# Mutations in an antibody Fv against an acyl carrier protein

The target is a Streptomyces acyl carrier protein: MFDEMRSQMSQTPGTENGADRIPELWAEVLGAGSDPNLGFLENGGDSFRALTLSTRIHEETGVEIDFLDILESENVHALRDLLRSAADSS

The starting Fv, with heavy and light chains each numbered sequentially, is: VH: EVQLVQSGAEVKKPGSSVKVSCKASGGNFRNSLISWVRQAPGQGLEWMGVILPLYGLTDYAQKFQGRVTITADESTSTAYMELSSLRSEDTAVYYCARSENIYSFFYILYWGQGTLVTVSS VL: NFMLTQPHSVSESPGKTVTISCTRSSGSIGSSSVQWYQQRPGSAPTTVIYRNSNRASGVPDRFSGSIDSSSNSASLTISGLKTEDEADYYCQSYDPQLPQKVFGGGTKLTVL

Predicted starting complex, target first:
Amino acid sequence: MFDEMRSQMSQTPGTENGADRIPELWAEVLGAGSDPNLGFLENGGDSFRALTLSTRIHEETGVEIDFLDILESENVHALRDLLRSAADSS
Amino acid sequence: EVQLVQSGAEVKKPGSSVKVSCKASGGNFRNSLISWVRQAPGQGLEWMGVILPLYGLTDYAQKFQGRVTITADESTSTAYMELSSLRSEDTAVYYCARSENIYSFFYILYWGQGTLVTVSS
Amino acid sequence: NFMLTQPHSVSESPGKTVTISCTRSSGSIGSSSVQWYQQRPGSAPTTVIYRNSNRASGVPDRFSGSIDSSSNSASLTISGLKTEDEADYYCQSYDPQLPQKVFGGGTKLTVL
Repeated sequence: MFDEMRSQMSQTPGTENGADRIPELWAEVLGAGSDPNLGFLENGGDSFRALTLSTRIHEETGVEIDFLDILESENVHALRDLLRSAADSS
Repeated sequence: EVQLVQSGAEVKKPGSSVKVSCKASGGNFRNSLISWVRQAPGQGLEWMGVILPLYGLTDYAQKFQGRVTITADESTSTAYMELSSLRSEDTAVYYCARSENIYSFFYILYWGQGTLVTVSS
Repeated sequence: NFMLTQPHSVSESPGKTVTISCTRSSGSIGSSSVQWYQQRPGSAPTTVIYRNSNRASGVPDRFSGSIDSSSNSASLTISGLKTEDEADYYCQSYDPQLPQKVFGGGTKLTVL
């Protein structure tokens, strides 16, 4: 386990092309009090916060996610699924 | 090649407004972010705001909220920054600055040549 | 709401190496990428480093950027220093809570 984590850290951030970073990135943009089970908009998100999160995800993973899809994300897990789906397509 | 060409220097009186243009060539104008950054004489860089032309989305630094308006015209690939109620401390060089696309939002790759705005009575 | 602090000035001789620091006051330096801009006297800024360590097109490889989580700072390093490197250097990051771009106060590099 620890050796696998070190190997992944030396190649790319996080596990599964950075999907394990999604809860942190979500909280960075929406604030530490955000609820991961509520949607991006329900947590006070807006267009520029969604653009910010899209850009942070791209910086960490190289994956392009449309910020409009982030705006409509129903929870943090939906966003992780978006990342996984977008990464597989590339 | 992305290039940003700004309108010429202006001399304005206190209380008036100024509108600076920034014509972009190259790249995808509607999907790039155009920021405005100013620099008072002998001072550092100060971010004013940004536009994403695709949706007309704008955001302004708190300091300029209510005085600045940033717009874009896709048909001419031109962004505009209008600053109203000018004061002497608004004397600065105003730069437009461009990201390559929406995924390069955090950084600037291209800078205009700057437009000096002098506010004096 | 964080600030980026740079030394006011640095100086070094031609051929030597200089490092310009950029320290973030609160939150992690790694939570948003750091950019570096060069501004020669009378000129517009130009981009030197983006996303912590990537050189912009046309920037010599003697320019490098890095971040250090232990000191909560970013660094611009210029090796093989040349007189044409004499300029003001600005670091920049992004505060997602405002949201807005945040610039450091700038560092004047003198090559003597």

All structures here are modelled, and the effects on binding are predicted from them rather than measured.

## Light R51K

Could light R51K weaken the interaction with the target?

Unlikely; predicted binding stays similar. In CDR-L2, R51 only grazes target E59, and lysine keeps the charge but finds no lasting contact, so there seems little to lose. The starting design remains the reference, the best design so far.

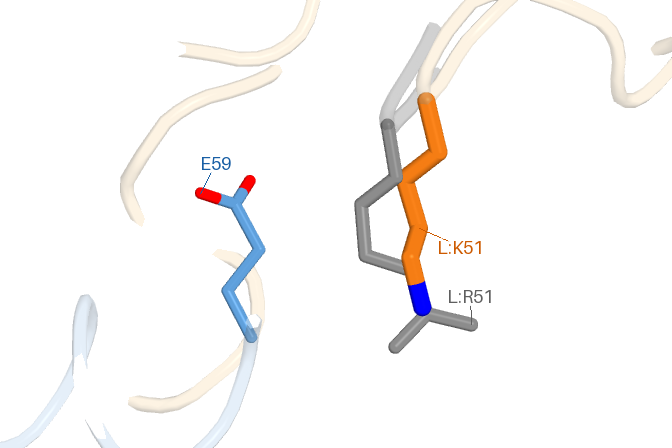
Light R51K near target E59, with the old side chain gray, the new one orange and the target blue. The close-ups each come from a single predicted structure, whose polar contacts are dashed; only those that persist from model to model count as bonds in the text.

## Heavy F106M and light G30D

Do heavy F106M and light G30D damage the interface?

No, binding is expected to hold, and the reference stays. In CDR-H3, methionine preserves the phenylalanine's packing against target T52, T55 and R56, though not E59, suggesting that a flexible hydrophobic side chain can stand in for the ring. Light position 30, in CDR-L1, merely brushes target R56 even when given the opposite charge.

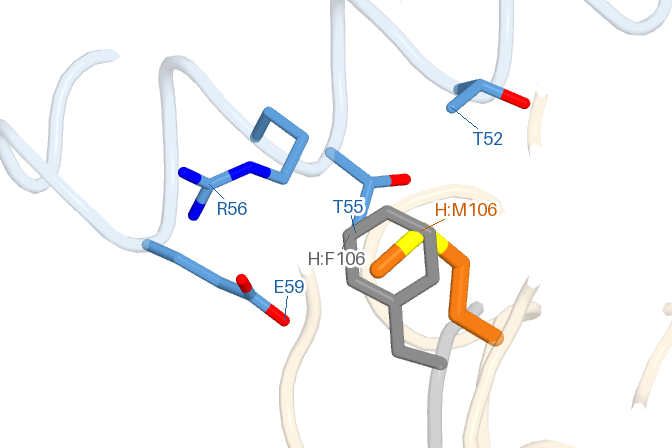
Heavy F106M with target T52, T55, R56 and E59.

## Heavy T58A and light S31T

Do heavy T58A and light S31T compromise recognition of the target?

No, predicted recognition improves, and this variant becomes the reference. In CDR-L1, threonine keeps the backbone hydrogen bond to target R56 and, with its extra methyl group, also rests against target E28. Heavy position 58, in CDR-H2, hardly meets target F48 before or after. The new packing is a plausible cause, but the paired mutations cannot be credited separately.

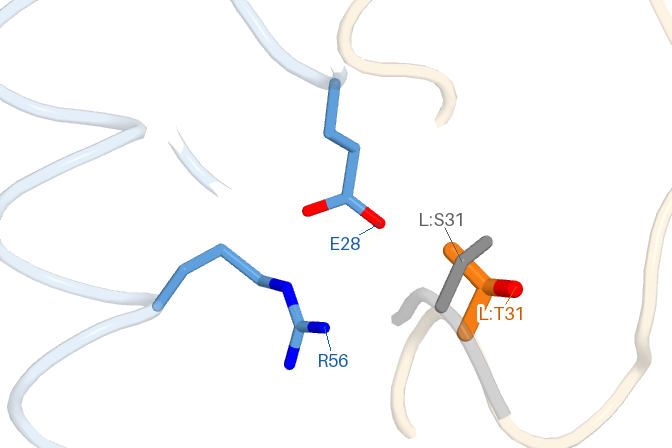
Light S31T with target E28 and R56.

## Heavy V50I and F105Y

Relative to the reference, would heavy V50I and F105Y raise or lower binding?

Neither; predicted binding is about the same, so neither is kept. Position 50 in CDR-H2 still lies against target F48, and position 105 in CDR-H3 still covers target F48, L51 and T55. The slightly larger side chains appear to fit without finding new partners.

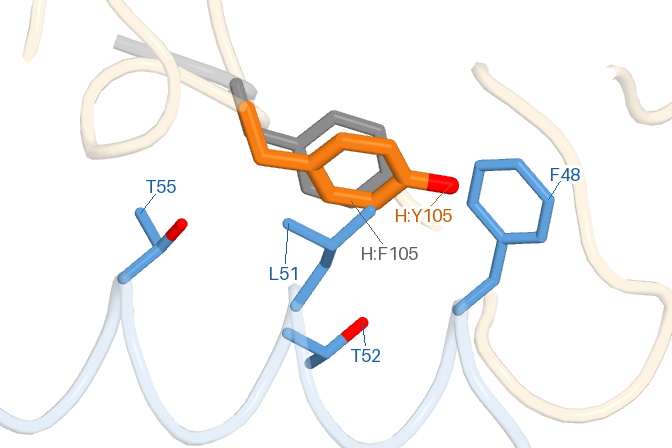
Heavy F105Y with target F48, L51, T52 and T55.

## Light Q97L

Could light Q97L loosen the hold on the target?

Probably not; the modelled interaction stays similar, and the reference stands. This CDR-L3 glutamine hydrogen-bonds to the backbone of target E28. A leucine side chain cannot, but its own backbone bonds to target R49, so the glutamine's amide looks dispensable.

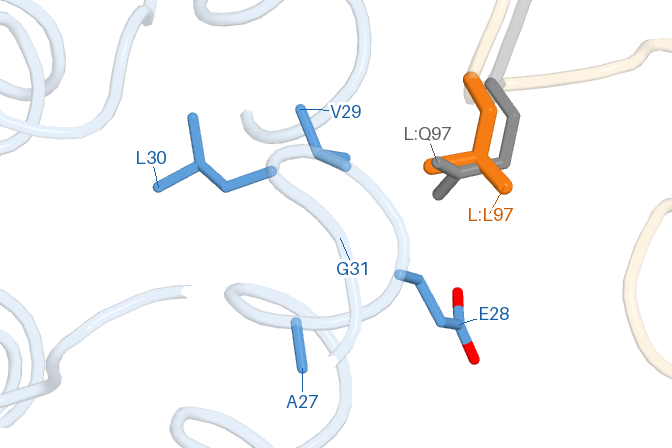
Light Q97L beside target A27 through G31.

## Light Y94F

Is the interface harmed by light Y94F?

No, binding is predicted to benefit, and the mutation joins the reference. Removing the hydroxyl costs this CDR-L3 residue its hydrogen bond to target T52, but the ring stays against that threonine. Light P99 gains packing with target F48 and R49, while light T31 loses its packing with target E28.

An interface hydroxyl must give up water to make its bond, so it is not always a net gain. Here its removal may let the loop settle more favorably.

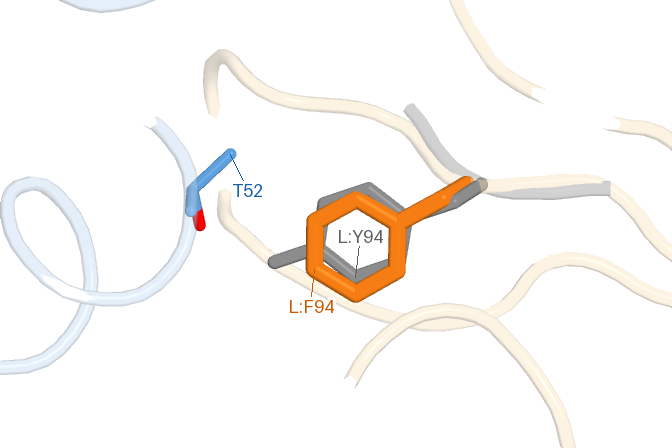
Light Y94F with target T52.

## Light S33D

Does light S33D impair recognition?

No, computed recognition is essentially unaffected, and the reference keeps serine. The CDR-L1 hydrogen bond to target E59 gives way to neighboring negative charges, and light T31 loses its backbone bond to target R56. Both changes look unfavorable, so the contacts do not explain the tolerance.

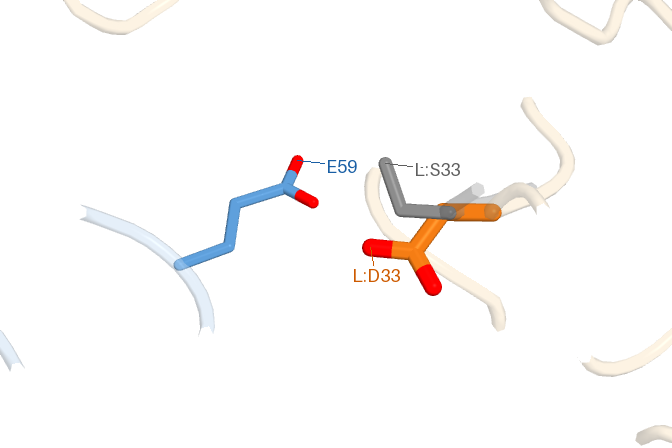
Light S33D with target E59.

## Light T31Y

Would light T31Y be expected to bind more or less tightly than the reference?

Neither; predicted binding hardly moves, and threonine stays. Tyrosine retains the CDR-L1 backbone bond to target R56 and adds packing against target E28 and R56. Covering these charged side chains may repay too little to matter.

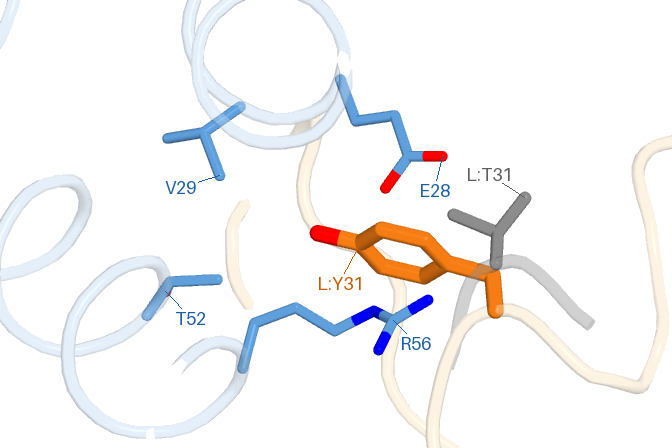
Light T31Y with target E28, V29, T52 and R56.

## Heavy I102L

Could heavy I102L weaken the interaction?

Unlikely; it is predicted to stay similar, leaving the reference unchanged. In CDR-H3, isoleucine sits against target L51 and F67, whereas the differently branched leucine only skims target L51 and T55. Heavy L57 also loses its packing with target S47. These contacts apparently contribute little.

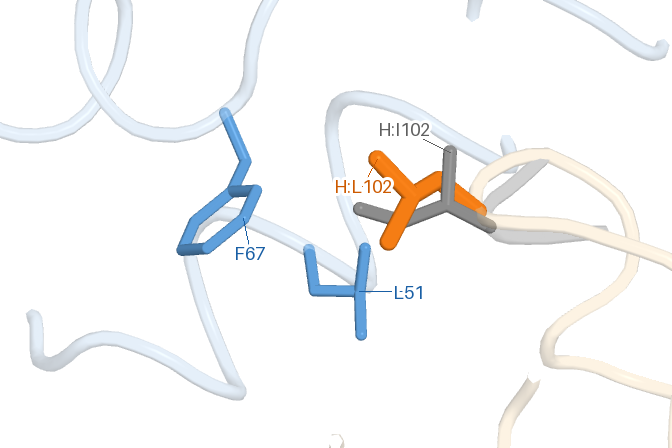
Heavy I102L with target L51 and F67.

## Heavy Y55D

Does heavy Y55D damage the interface?

Yes, predicted binding suffers greatly, and the reference keeps tyrosine. This CDR-H2 ring lies across target F67 and L68, a hydrophobic patch on a helix. Aspartate scarcely reaches target S47 and F67, and heavy L57 also comes away from F67, although light T31 regains target E28. The likely cause is that a short, charged side chain cannot cover a nonpolar surface as the ring does.

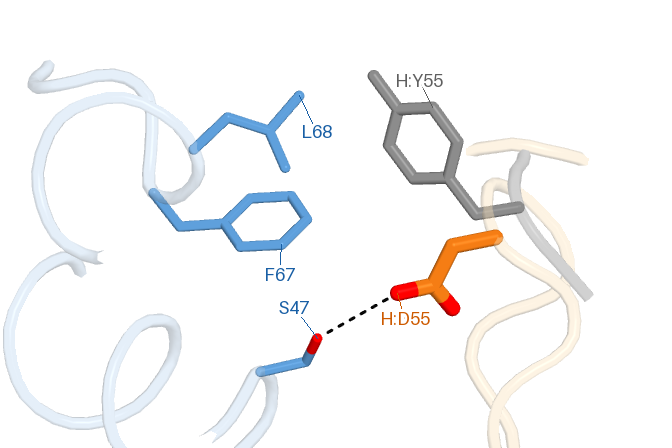
Heavy Y55D with target S47, F67 and L68.

## Heavy Y103L

Is recognition compromised by heavy Y103L?

Yes, predicted recognition worsens, so the mutation is dropped. In CDR-H3, leucine meets the same target residues as tyrosine, H58 and E64, while light S33 loses its hydrogen bond to target E59. Light S33D gives up that bond without penalty, so a likelier explanation is that a flat aromatic ring fits the target histidine better than a branched side chain does.

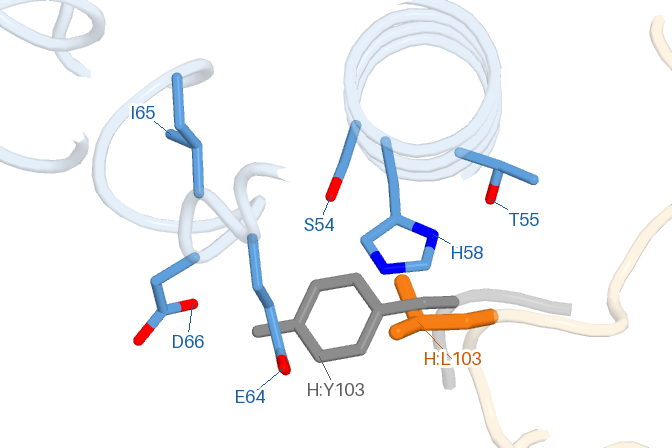
Heavy Y103L with target H58, E64 and their neighbors.

## Heavy L57Q

Compared with the reference, would heavy L57Q raise or lower binding?

Lower it, according to the prediction, and leucine stays. In CDR-H2, L57 nestles against target S47, F48 and F67. Glutamine keeps F48 and hydrogen-bonds to S47, but loses F67. The new bond may not repay the cost of placing a polar amide beside the target's phenylalanines.

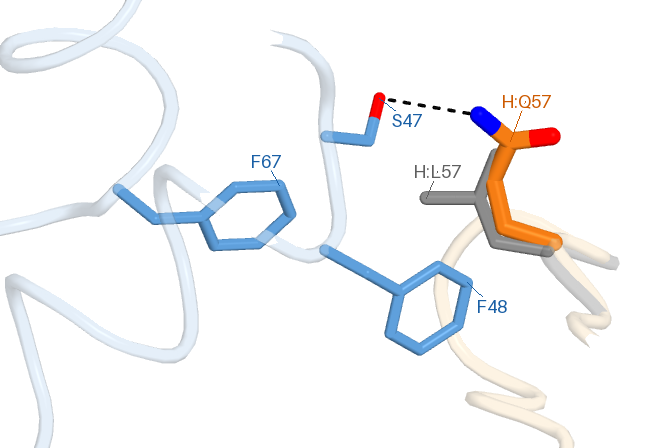
Heavy L57Q with target S47, F48 and F67.

## Light P96L

Could light P96L weaken the interaction with the target?

Unlikely; it is predicted to strengthen it, and this variant becomes the reference. Proline in CDR-L3 contacts target E28 and V29, and leucine keeps both while extending to target T52. The longer hydrophobic side chain probably fills space between these helical segments, and releasing proline's backbone constraint may also help.

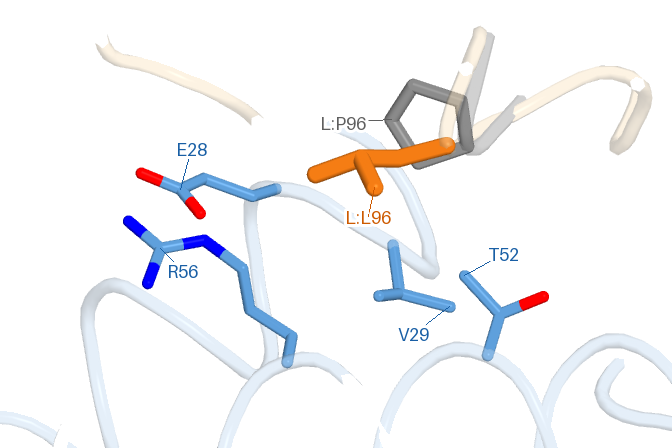
Light P96L with target E28, V29, T52 and R56.

## Heavy L57G

Does the interface suffer with heavy L57G?

No, binding is expected to hold, though the reference keeps leucine. Glycine gives up the packing with target S47, F48 and F67, leaving only a faint touch on F48. Nearby heavy Y55 trades target L68 for packing and a hydrogen bond with target S47.

That adjustment of CDR-H2 may compensate. Since the side chain can go altogether, the trouble with glutamine seems to lie more in its polar group than in leucine's absence.

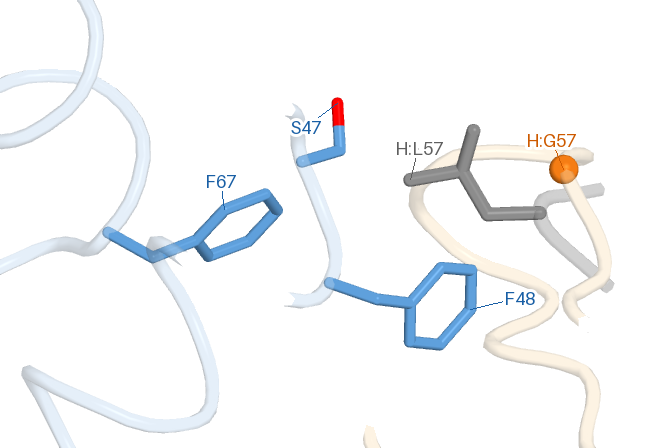
Heavy L57G with target S47, F48 and F67.

## Heavy F106H and light T31Y

Do heavy F106H and light T31Y compromise recognition?

Yes, modelled recognition declines, and neither is kept. Histidine in CDR-H3 stays against target T55 and R56 and hydrogen-bonds to E59, but leaves T52. Heavy F105 loses target T55, and light L98 and P99 lose their contacts with target R49. Light L96 gains target R56, to which light Y31 keeps the backbone bond.

Light T31Y alone is neutral on an earlier reference, so suspicion falls on the more polar histidine, although a combined effect remains possible.

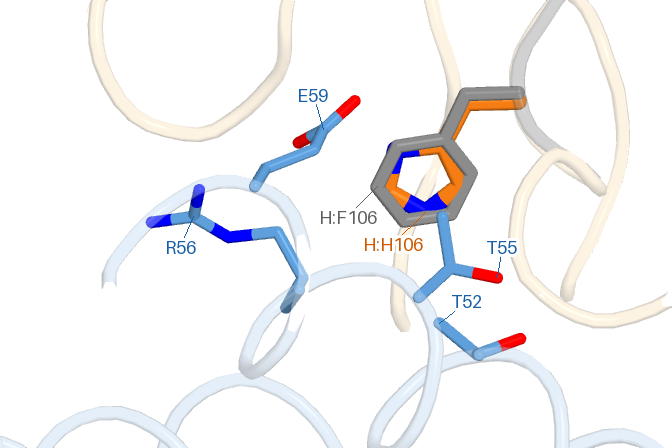
Heavy F106H with target T52, T55, R56 and E59.

## Heavy Y103F and F105M

Would heavy Y103F and F105M move binding above or below the reference?

Neither; predicted binding is comparable, and the reference stands. In CDR-H3, F103 still meets target H58 and E64, consistent with the ring mattering more than the hydroxyl. M105 keeps target F48, L51 and T55 and picks up T52 as light F94 loses it, perhaps an even exchange.

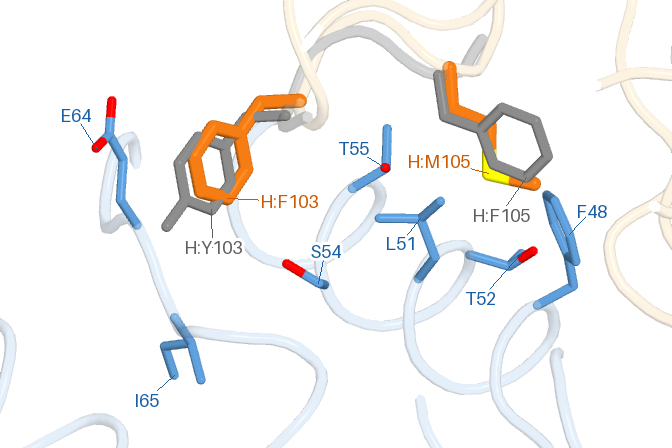
Heavy Y103F and F105M with target residues including F48, L51, T52, T55 and E64.

## Light T31D and S33T

Could light T31D and S33T weaken the interaction?

Probably not; it is computed to stay similar, and the reference is unchanged. These CDR-L1 positions lose their hydrogen bonds to target R56 and E59, respectively, keeping only glancing contact. Heavy F105 takes over target T52 from light F94, and light L96 reaches target R56. Either the bonds matter little or the shifted packing offsets them.

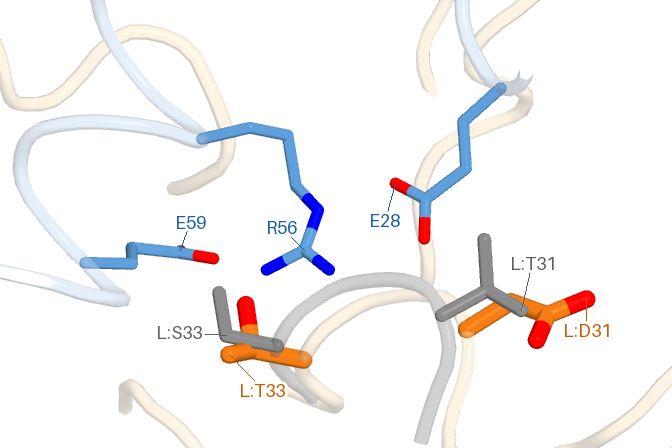
Light T31D and S33T with target E28, R56 and E59.

## Heavy F105Q

Does heavy F105Q damage the interface?

No, predicted binding holds, and the reference keeps phenylalanine. Glutamine in CDR-H3 loses target F48 but still lies against L51 and T55, adding hydrogen bonds to T52 and the L51 backbone. Unlike at heavy 57, the amide seems to find enough polar partners to offset its burial.

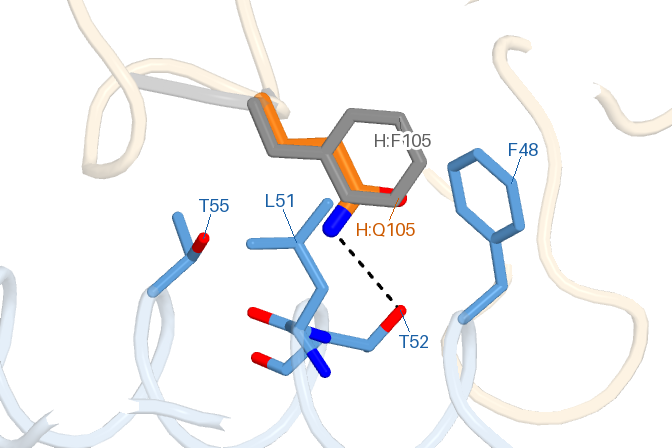
Heavy F105Q with target F48, L51, T52 and T55.

## Heavy T58A with light S31T, Y94F and P96L

The best design carries these four mutations and is predicted to bind far better than the start, with a confidently modelled interface.

Its sequence is: VH: EVQLVQSGAEVKKPGSSVKVSCKASGGNFRNSLISWVRQAPGQGLEWMGVILPLYGLADYAQKFQGRVTITADESTSTAYMELSSLRSEDTAVYYCARSENIYSFFYILYWGQGTLVTVSS VL: NFMLTQPHSVSESPGKTVTISCTRSSGSIGTSSVQWYQQRPGSAPTTVIYRNSNRASGVPDRFSGSIDSSSNSASLTISGLKTEDEADYYCQSFDLQLPQKVFGGGTKLTVL

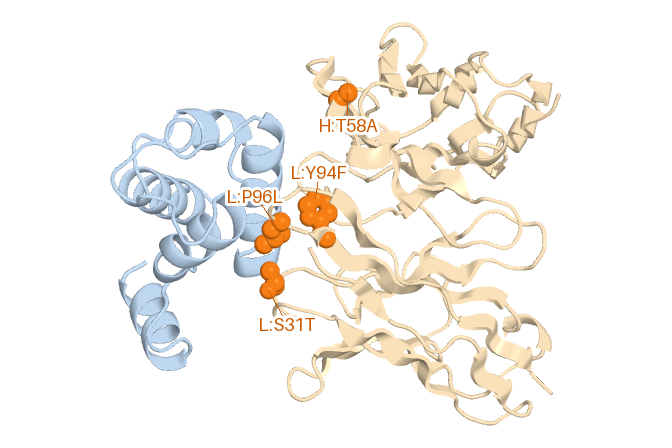
The final complex, with the target pale blue, the binder pale orange and side chains that differ from the start as orange spheres.

## What the target wants from a binder

The predictions favor nonpolar cover for the target's helical surface. The clearest preference is for tyrosine over aspartate at heavy 55, against target F67 and L68. They also favor an aromatic ring at heavy 103 beside target H58 and, judging from paired mutations, phenylalanine or methionine at heavy 106 over target T52, T55 and R56. In the light chain, they favor phenylalanine at 94 against target T52 and leucine at 96 spanning target E28, V29 and T52.

There is more latitude at heavy 102 and 105 and light 31, 33, 51 and 97, where contacts can change with little predicted effect. The choices to avoid are a short charged residue at heavy 55, glutamine at heavy 57, leucine at heavy 103 and probably histidine at heavy 106. Trading hydrophobic packing for a hydrogen bond at best breaks even in these predictions.